Target, a SnoaL-like domain-containing protein from Actinomycetes: MSDVAAILTGMDRHDGARQRTERAAREHVAAFNAHDTARLLAGFTADARWATGQDVFVGTAALADVFDAGLWALDPALEVLSLVVGEDRAAAELRETLTFDGEVRTFTVAVFLDVDGDGLIRRGRVYREGSADLD

Starting minibinder, 72 residues: MSRYIHFEPLEGLTGEELKELVDEYRSTPKSMIISVKIDGKWREIEEIPEDELQRIIDSPDEYDVAVTRYDF

Computed backbone of the complex, before any changes:
Amino acid sequence: MSDVAAILTGMDRHDGARQRTERAAREHVAAFNAHDTARLLAGFTADARWATGQDVFVGTAALADVFDAGLWALDPALEVLSLVVGEDRAAAELRETLTFDGEVRTFTVAVFLDVDGDGLIRRGRVYREGSADLD
Amino acid sequence: MSRYIHFEPLEGLTGEELKELVDEYRSTPKSMIISVKIDGKWREIEEIPEDELQRIIDSPDEYDVAVTRYDF
């Protein structure tokens, strides 16, 4: 393998990892918007850690209950506003809508996803932005 | 300016504790969701008939209960 061929092979591996990571992030959003718990959890490692607000959930069983017992009742939806993709991490700015007692409320959310070599999310961290809504 | 949704599975509830929680839910502005797992599926207490809810309150250790609290 020539030096040029080795460089080009290395570039292909990096592009493949970024593509895998982007697919994981976009599938996460799609499964979330379908309110499909089984589909959503299939995108996580069995021991994944998920942080939102003051809570950290560990494992897919704990995550299933967060969605099934709580979050789906708020009829949530996510729109990707921007997405930054590395080889093993994605960061997304999302518009999130939630429905409380028939009233729709909108937030900007940032999410950071660590994705393993199999395309599974092993860590996620969610920040809900509130400062833009003070007015 | 914090906005949050907090999910808490409740274990070891007495019937008195569950009744107090339901009373809180019914007497305050909406700030929470109470769910009970029935036949493998989470149901909000608003969707549970009163006689069935009373049976749950009478035997809470037979059910999974969870609360989602929010402040928006």

The site on the target comprised a helical stretch from Asp65 to Leu74, strands bearing Asp55, Phe57, Leu98, Phe100, Arg105 and Phe107, and the Arg128–Gly130 loop. All structures were computed rather than measured, and each outcome reflects how a prediction model scored the interface.

The first mutant, M1R with W42I, was far inferior to the start by the score. Binder Trp42 had hydrogen-bonded to target Asp65 and lain against Asp68 and Ala69, while binder Met1 had touched target Gly130 and Ser131. The mutant could not be placed reliably. Isoleucine lacks the indole's hydrogen-bond donor and breadth, though either edit could have been responsible.

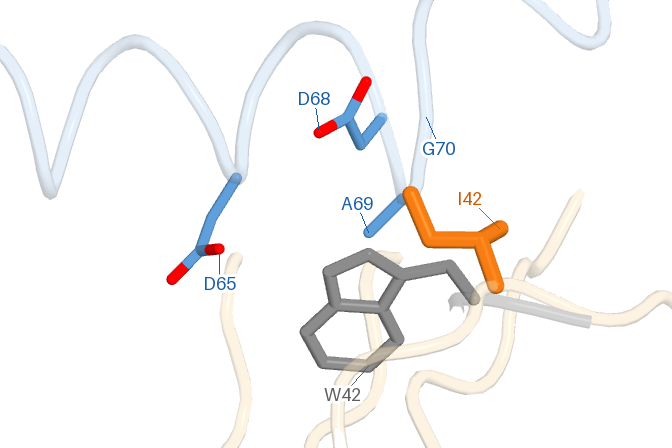
W42I laid onto the earlier pose near target Asp65, Asp68 and Ala69, with the old side chain gray, the new orange and target residues blue. The close-ups each come from a single predicted structure, whose polar contacts are dashed; the description keeps to bonds found in a majority of the models.

S2D was predicted to be harmless but offered no gain, so the start remained the running best. Neither side chain engaged the target consistently from this loop position.

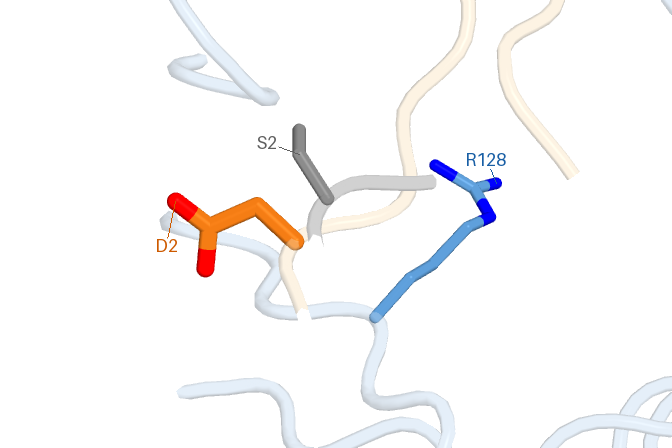
S2D beside target Arg128.

Pairing I33L with F72W left the score about level and was not kept. Binder strand residue 33 shifted from target Leu74 to Phe100, while binder Trp72 retained target Leu98, Arg105 and Phe107 but lost Phe100. One hydrophobic arrangement apparently substituted for another.

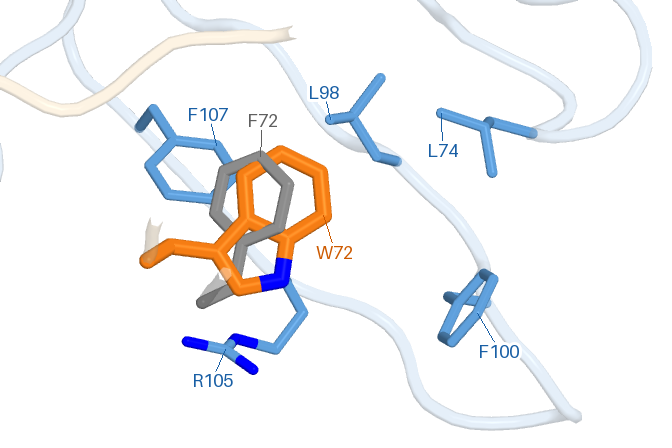
F72W among target Leu98, Phe100, Arg105 and Phe107.

D71N was predicted to improve binding and became the running best. It removed a negative charge near the binder's C-terminus, but neither residue had a lasting target contact to explain the gain.

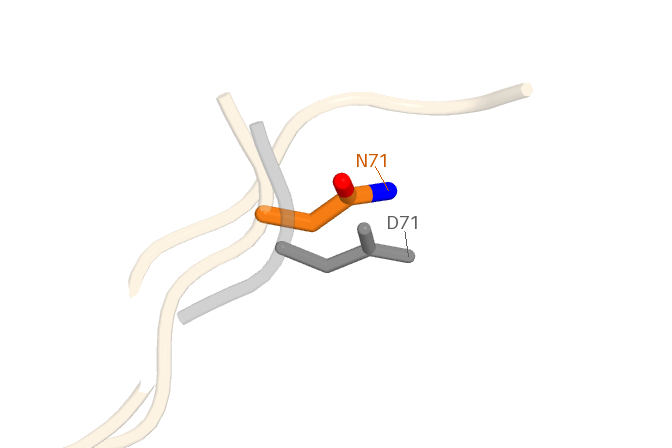
D71N, with no target residue close enough to draw.

H6Y was expected to reduce affinity. On the binder's first strand, His6 had hydrogen-bonded to target Asp55; tyrosine stayed in contact without that bond, and binder Arg3 lost target Gly130. The longer side chain probably put its donor out of position.

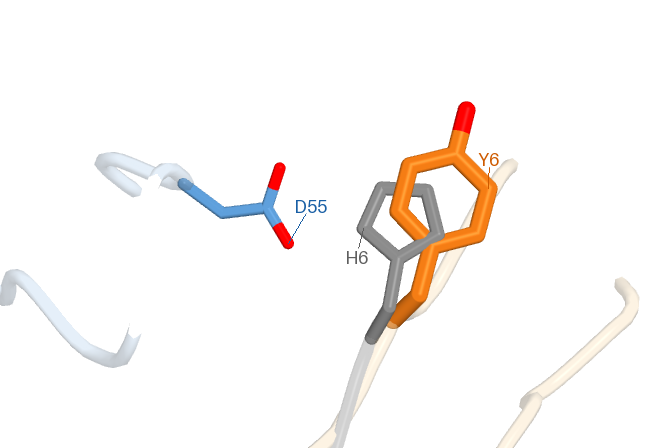
H6Y beside target Asp55.

The mutant carrying K30R and S35D was predicted to impair binding severely. Binder Lys30 had formed a salt bridge with target Asp101, and binder Ser35 a hydrogen bond with the backbone of target Ala69. No dependable binding mode remained. Arginine preserves the charge, whereas aspartate cannot replace a hydroxyl donor, making S35D the likelier, though unproven, cause.

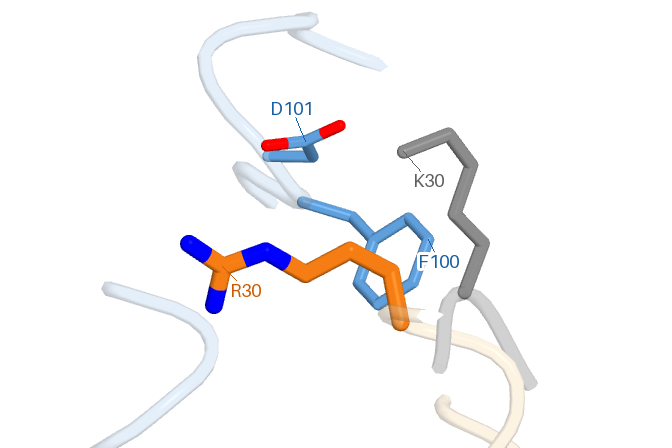
K30R laid onto the earlier pose near target Phe100 and Asp101.

F7M with P29H was inferior by the score. Binder Phe7, on the first strand, had spanned target Phe57, Asp65, Val66 and Ala69; methionine kept only Asp65 and Val66. Binder Arg3 and Ile5 also lost target Gly130 and Arg128, respectively. Binder residue 29 had no stable partner either way, suggesting that the missing ring mattered more.

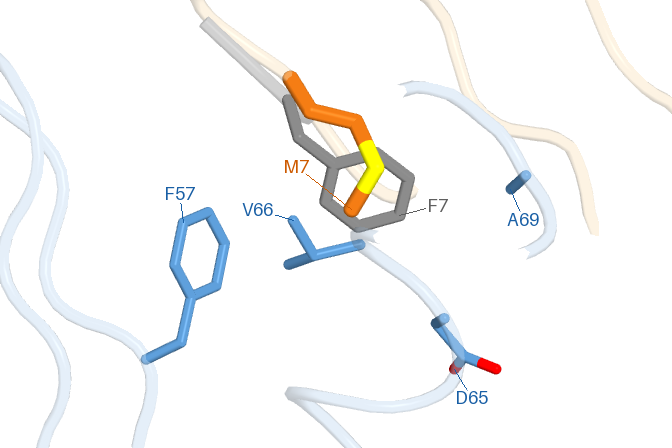
F7M among target Phe57, Asp65, Val66 and Ala69.

Y70F was expected to enhance affinity and was carried forward. The ring, on the binder's fourth strand, still rested against target Leu74 and Phe100, while binder Ile33 gained target Phe100 and binder Phe72 gained target Leu74. Removing the hydroxyl plausibly let this nonpolar cluster close up without burying a polar group.

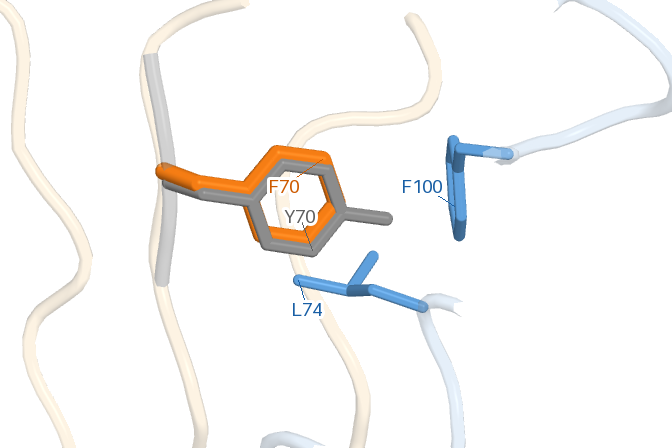
Y70F beside target Leu74 and Phe100.

Together, R3F and I5F were predicted to be helpful, and both joined the running best. Binder Phe3 added target Leu98 to the arginine's partners, Phe107 and Arg128. Binder Phe5 kept target Leu74 and exchanged Arg128 for Leu71. Elsewhere, binder Phe7 and Thr68 gained target Gly70, while binder Ile33 and Phe72 lost target Ala73 and Leu74, respectively. The rings seemed to suit this leucine-rich surface, although neither was tested alone.

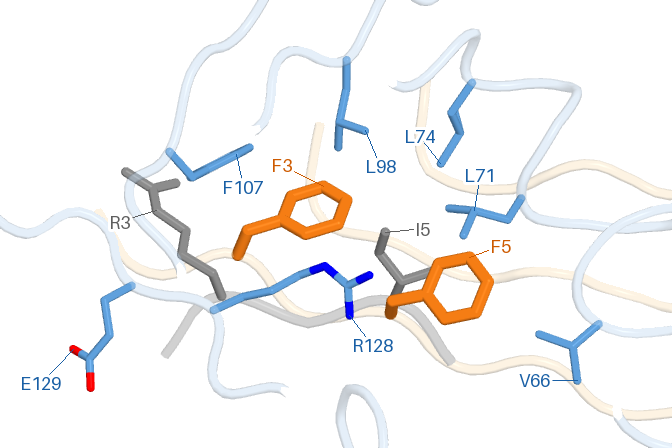
R3F and I5F among target Leu71, Leu74, Leu98, Phe107 and Arg128.

A66I with F72E was expected to reduce affinity sharply. Binder Phe72 had nestled against target Leu98 to Phe100 and Glu103 to Arg105, whereas binder Ala66 had only grazed target Ala69. The model found no convincing placement for the mutant. A carboxylate in a partly hydrophobic patch, extra bulk beside the helix, or both could explain this.

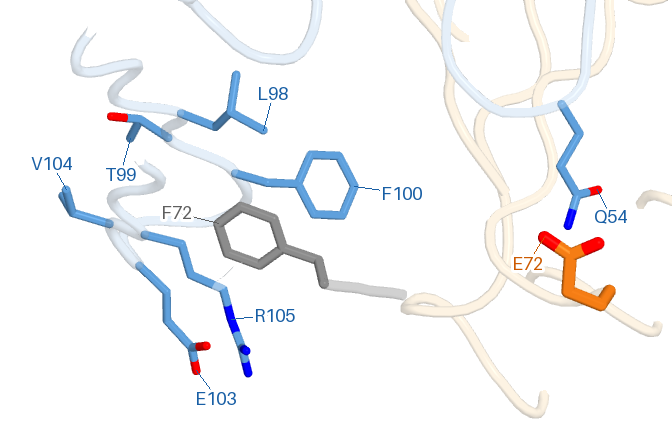
F72E laid onto the earlier pose near target Leu98, Phe100, Glu103 and Arg105.

The combination of F7I and F70M was far inferior by the score. Binder Ile7 kept target Val66 and Gly70 and reached Leu71, but lost Phe57, Asp65, Ala69 and a backbone hydrogen bond to Asp55. Binder Met70 retained target Leu74 and Phe100. Among other shifts, binder Lys30 lost a salt bridge to target Glu103, and binder Lys37 gained one to target Asp65. The losses pointed toward F7I without isolating it.

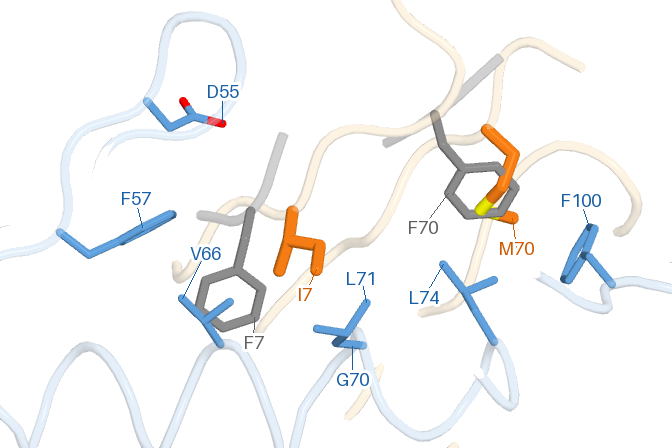
F7I and F70M among target Asp55, Phe57, Val66, Leu74 and Phe100.

I33V with F72Y was predicted to be harmful. The shorter binder Val33 met target Ala73 instead of Leu74 and Phe100, binder Tyr72 held no consistent contact, and binder Thr68 lost target Gly70. Both edited positions had thus let go of target Phe100, perhaps through reduced reach at one and an ill-suited hydroxyl at the other.

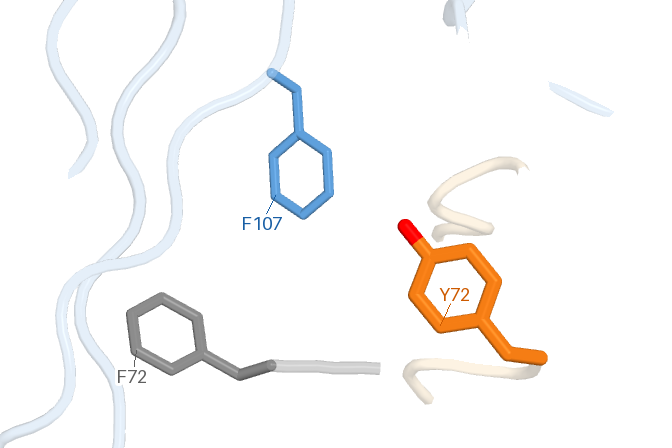
F72Y near target Phe107, with the old binder laid onto the new pose.

For F7Y with I33G, a large loss of affinity was predicted. Binder Phe7 had bridged target Phe57 and the helix, and binder Ile33 had covered target Leu74 and Phe100; the mutant's position was too uncertain to assign contacts. Tyrosine may have crowded a snug site, while glycine removed a hydrophobic side chain and may have loosened its strand.

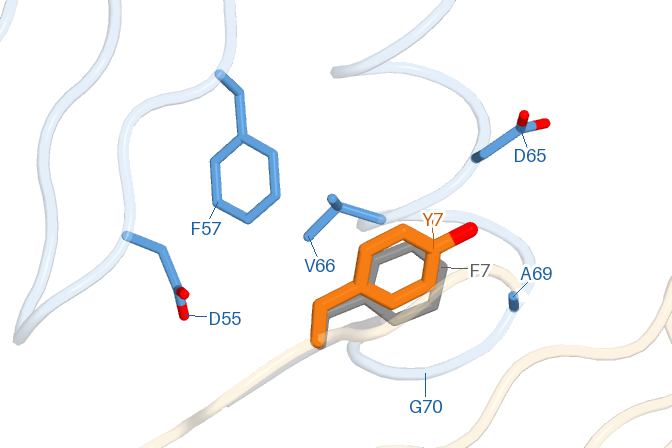
F7Y among target Asp55, Phe57, Val66 and Ala69.

M1S with S2D was superior by the score and became the running best. Binder residue 1 still only brushed target Gly130, and binder residue 2 went from skimming target Arg128 to Gly130 to skimming Gly130 alone. These faint contacts did not explain the gain. S2D had been neutral in an earlier background, which hinted at M1S or the combination.

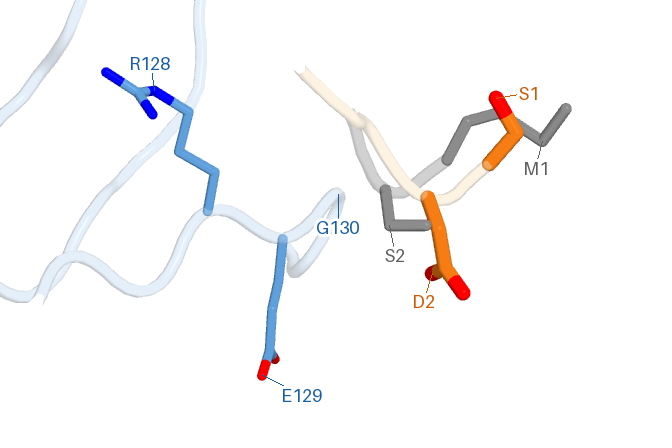
M1S and S2D beside target Arg128, Glu129 and Gly130.

K19Q was expected to leave affinity essentially unchanged and was not adopted. This position on the binder's first helix made no persistent target contact with either side chain.

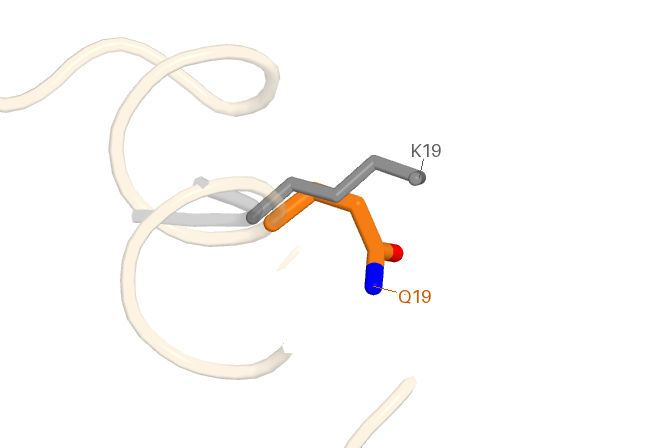
K19Q, with no target residue near enough to show.

D2L with F72Y was predicted to impair binding. Binder Leu2 picked up target Glu129, but binder Tyr72 gave up target Leu98, Thr99, Phe100 and Glu103 and scarcely reached Arg105. New contacts from binder Lys30 to target Phe100 and binder Glu44 to target Ala73 did not compensate. Tyrosine had again disengaged, with a different accompanying edit, strengthening the case against its hydroxyl.

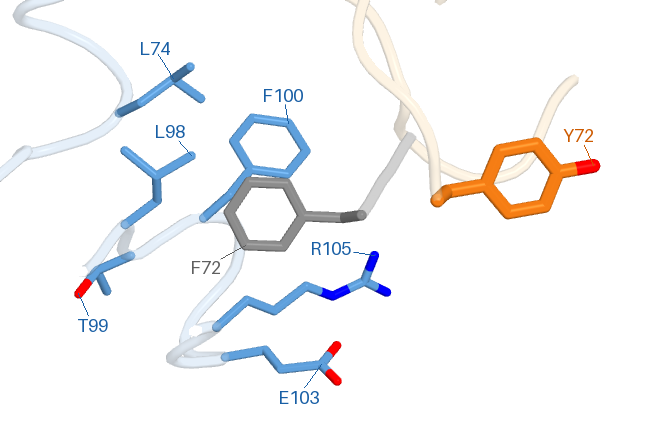
F72Y near target Leu98, Phe100, Glu103 and Arg105.

E52L with F72M was predicted to improve binding, and both edits were kept. Binder Met72 held all of phenylalanine's partners and added target Val104, while binder Lys30 settled against target Glu103. A flexible nonpolar chain may fit this patch better. Binder residue 52, on the second helix, stayed out of the interface, but an indirect contribution could not be excluded.

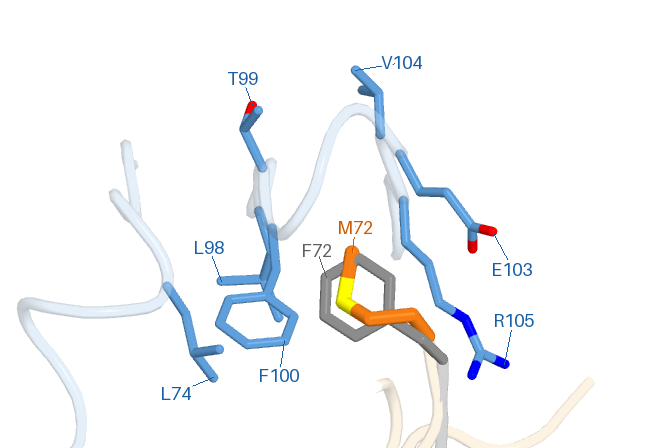
F72M among target Leu98, Phe100, Val104 and Arg105.

S35R with A66T was predicted to be very harmful. Binder Ser35 had hydrogen-bonded to the backbone of target Ala69, which binder Ala66 also lightly touched. No trustworthy complex emerged for the mutant. Both edits added bulk where the binder's sheet approached the target's helix, so crowding was a plausible cause.

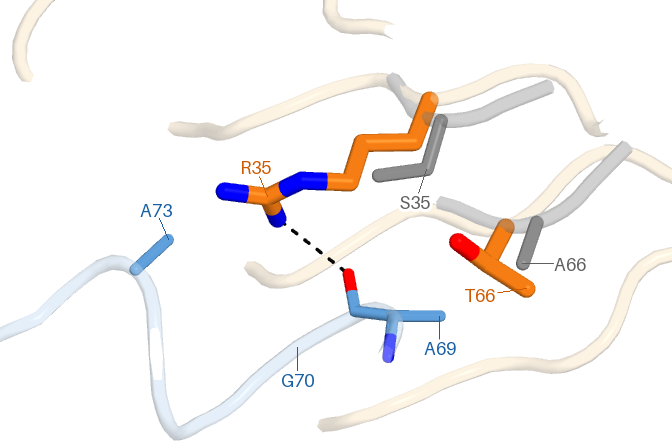
S35R and A66T near target Ala69, Gly70 and Ala73.

The overall best design carried M1S, S2D, R3F, I5F, E52L, Y70F, D71N and F72M. It was far superior to the start by the score, with a confidently predicted interface.

Its sequence: SDFYFHFEPLEGLTGEELKELVDEYRSTPKSMIISVKIDGKWREIEEIPEDLLQRIIDSPDEYDVAVTRFNM

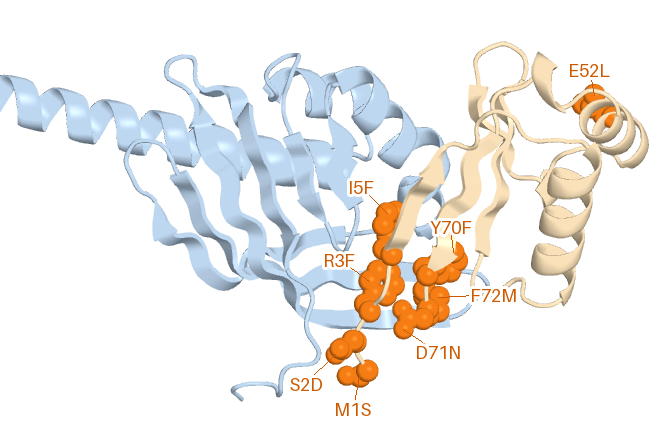
The final complex, with the target pale blue, the binder pale orange and side chains that differ from the start as orange spheres.

The predictions favored a hydrophobic binder face, with phenylalanines at positions 3, 5, 7 and 70, an aliphatic residue such as isoleucine at 33, and a nonpolar one such as methionine at 72. Together these covered target Phe57, Val66, Leu71, Leu74, Leu98, Phe100 and Phe107. Polar anchors surrounded them in the final model: binder His6, Ser35, Trp42 and Lys30 paired with target Asp55, the Ala69 backbone, Asp65 and Glu103, respectively, and binder Ser1 and Asn71 hydrogen-bonded to target Arg105.

On the binder, the predictions disfavored tyrosine at 6 and 70. With less certainty, because the edits came in pairs, they also disfavored replacing Phe7 or Trp42, shortening Ile33, enlarging Ser35 or Ala66, and putting a hydroxyl or negative charge at 72.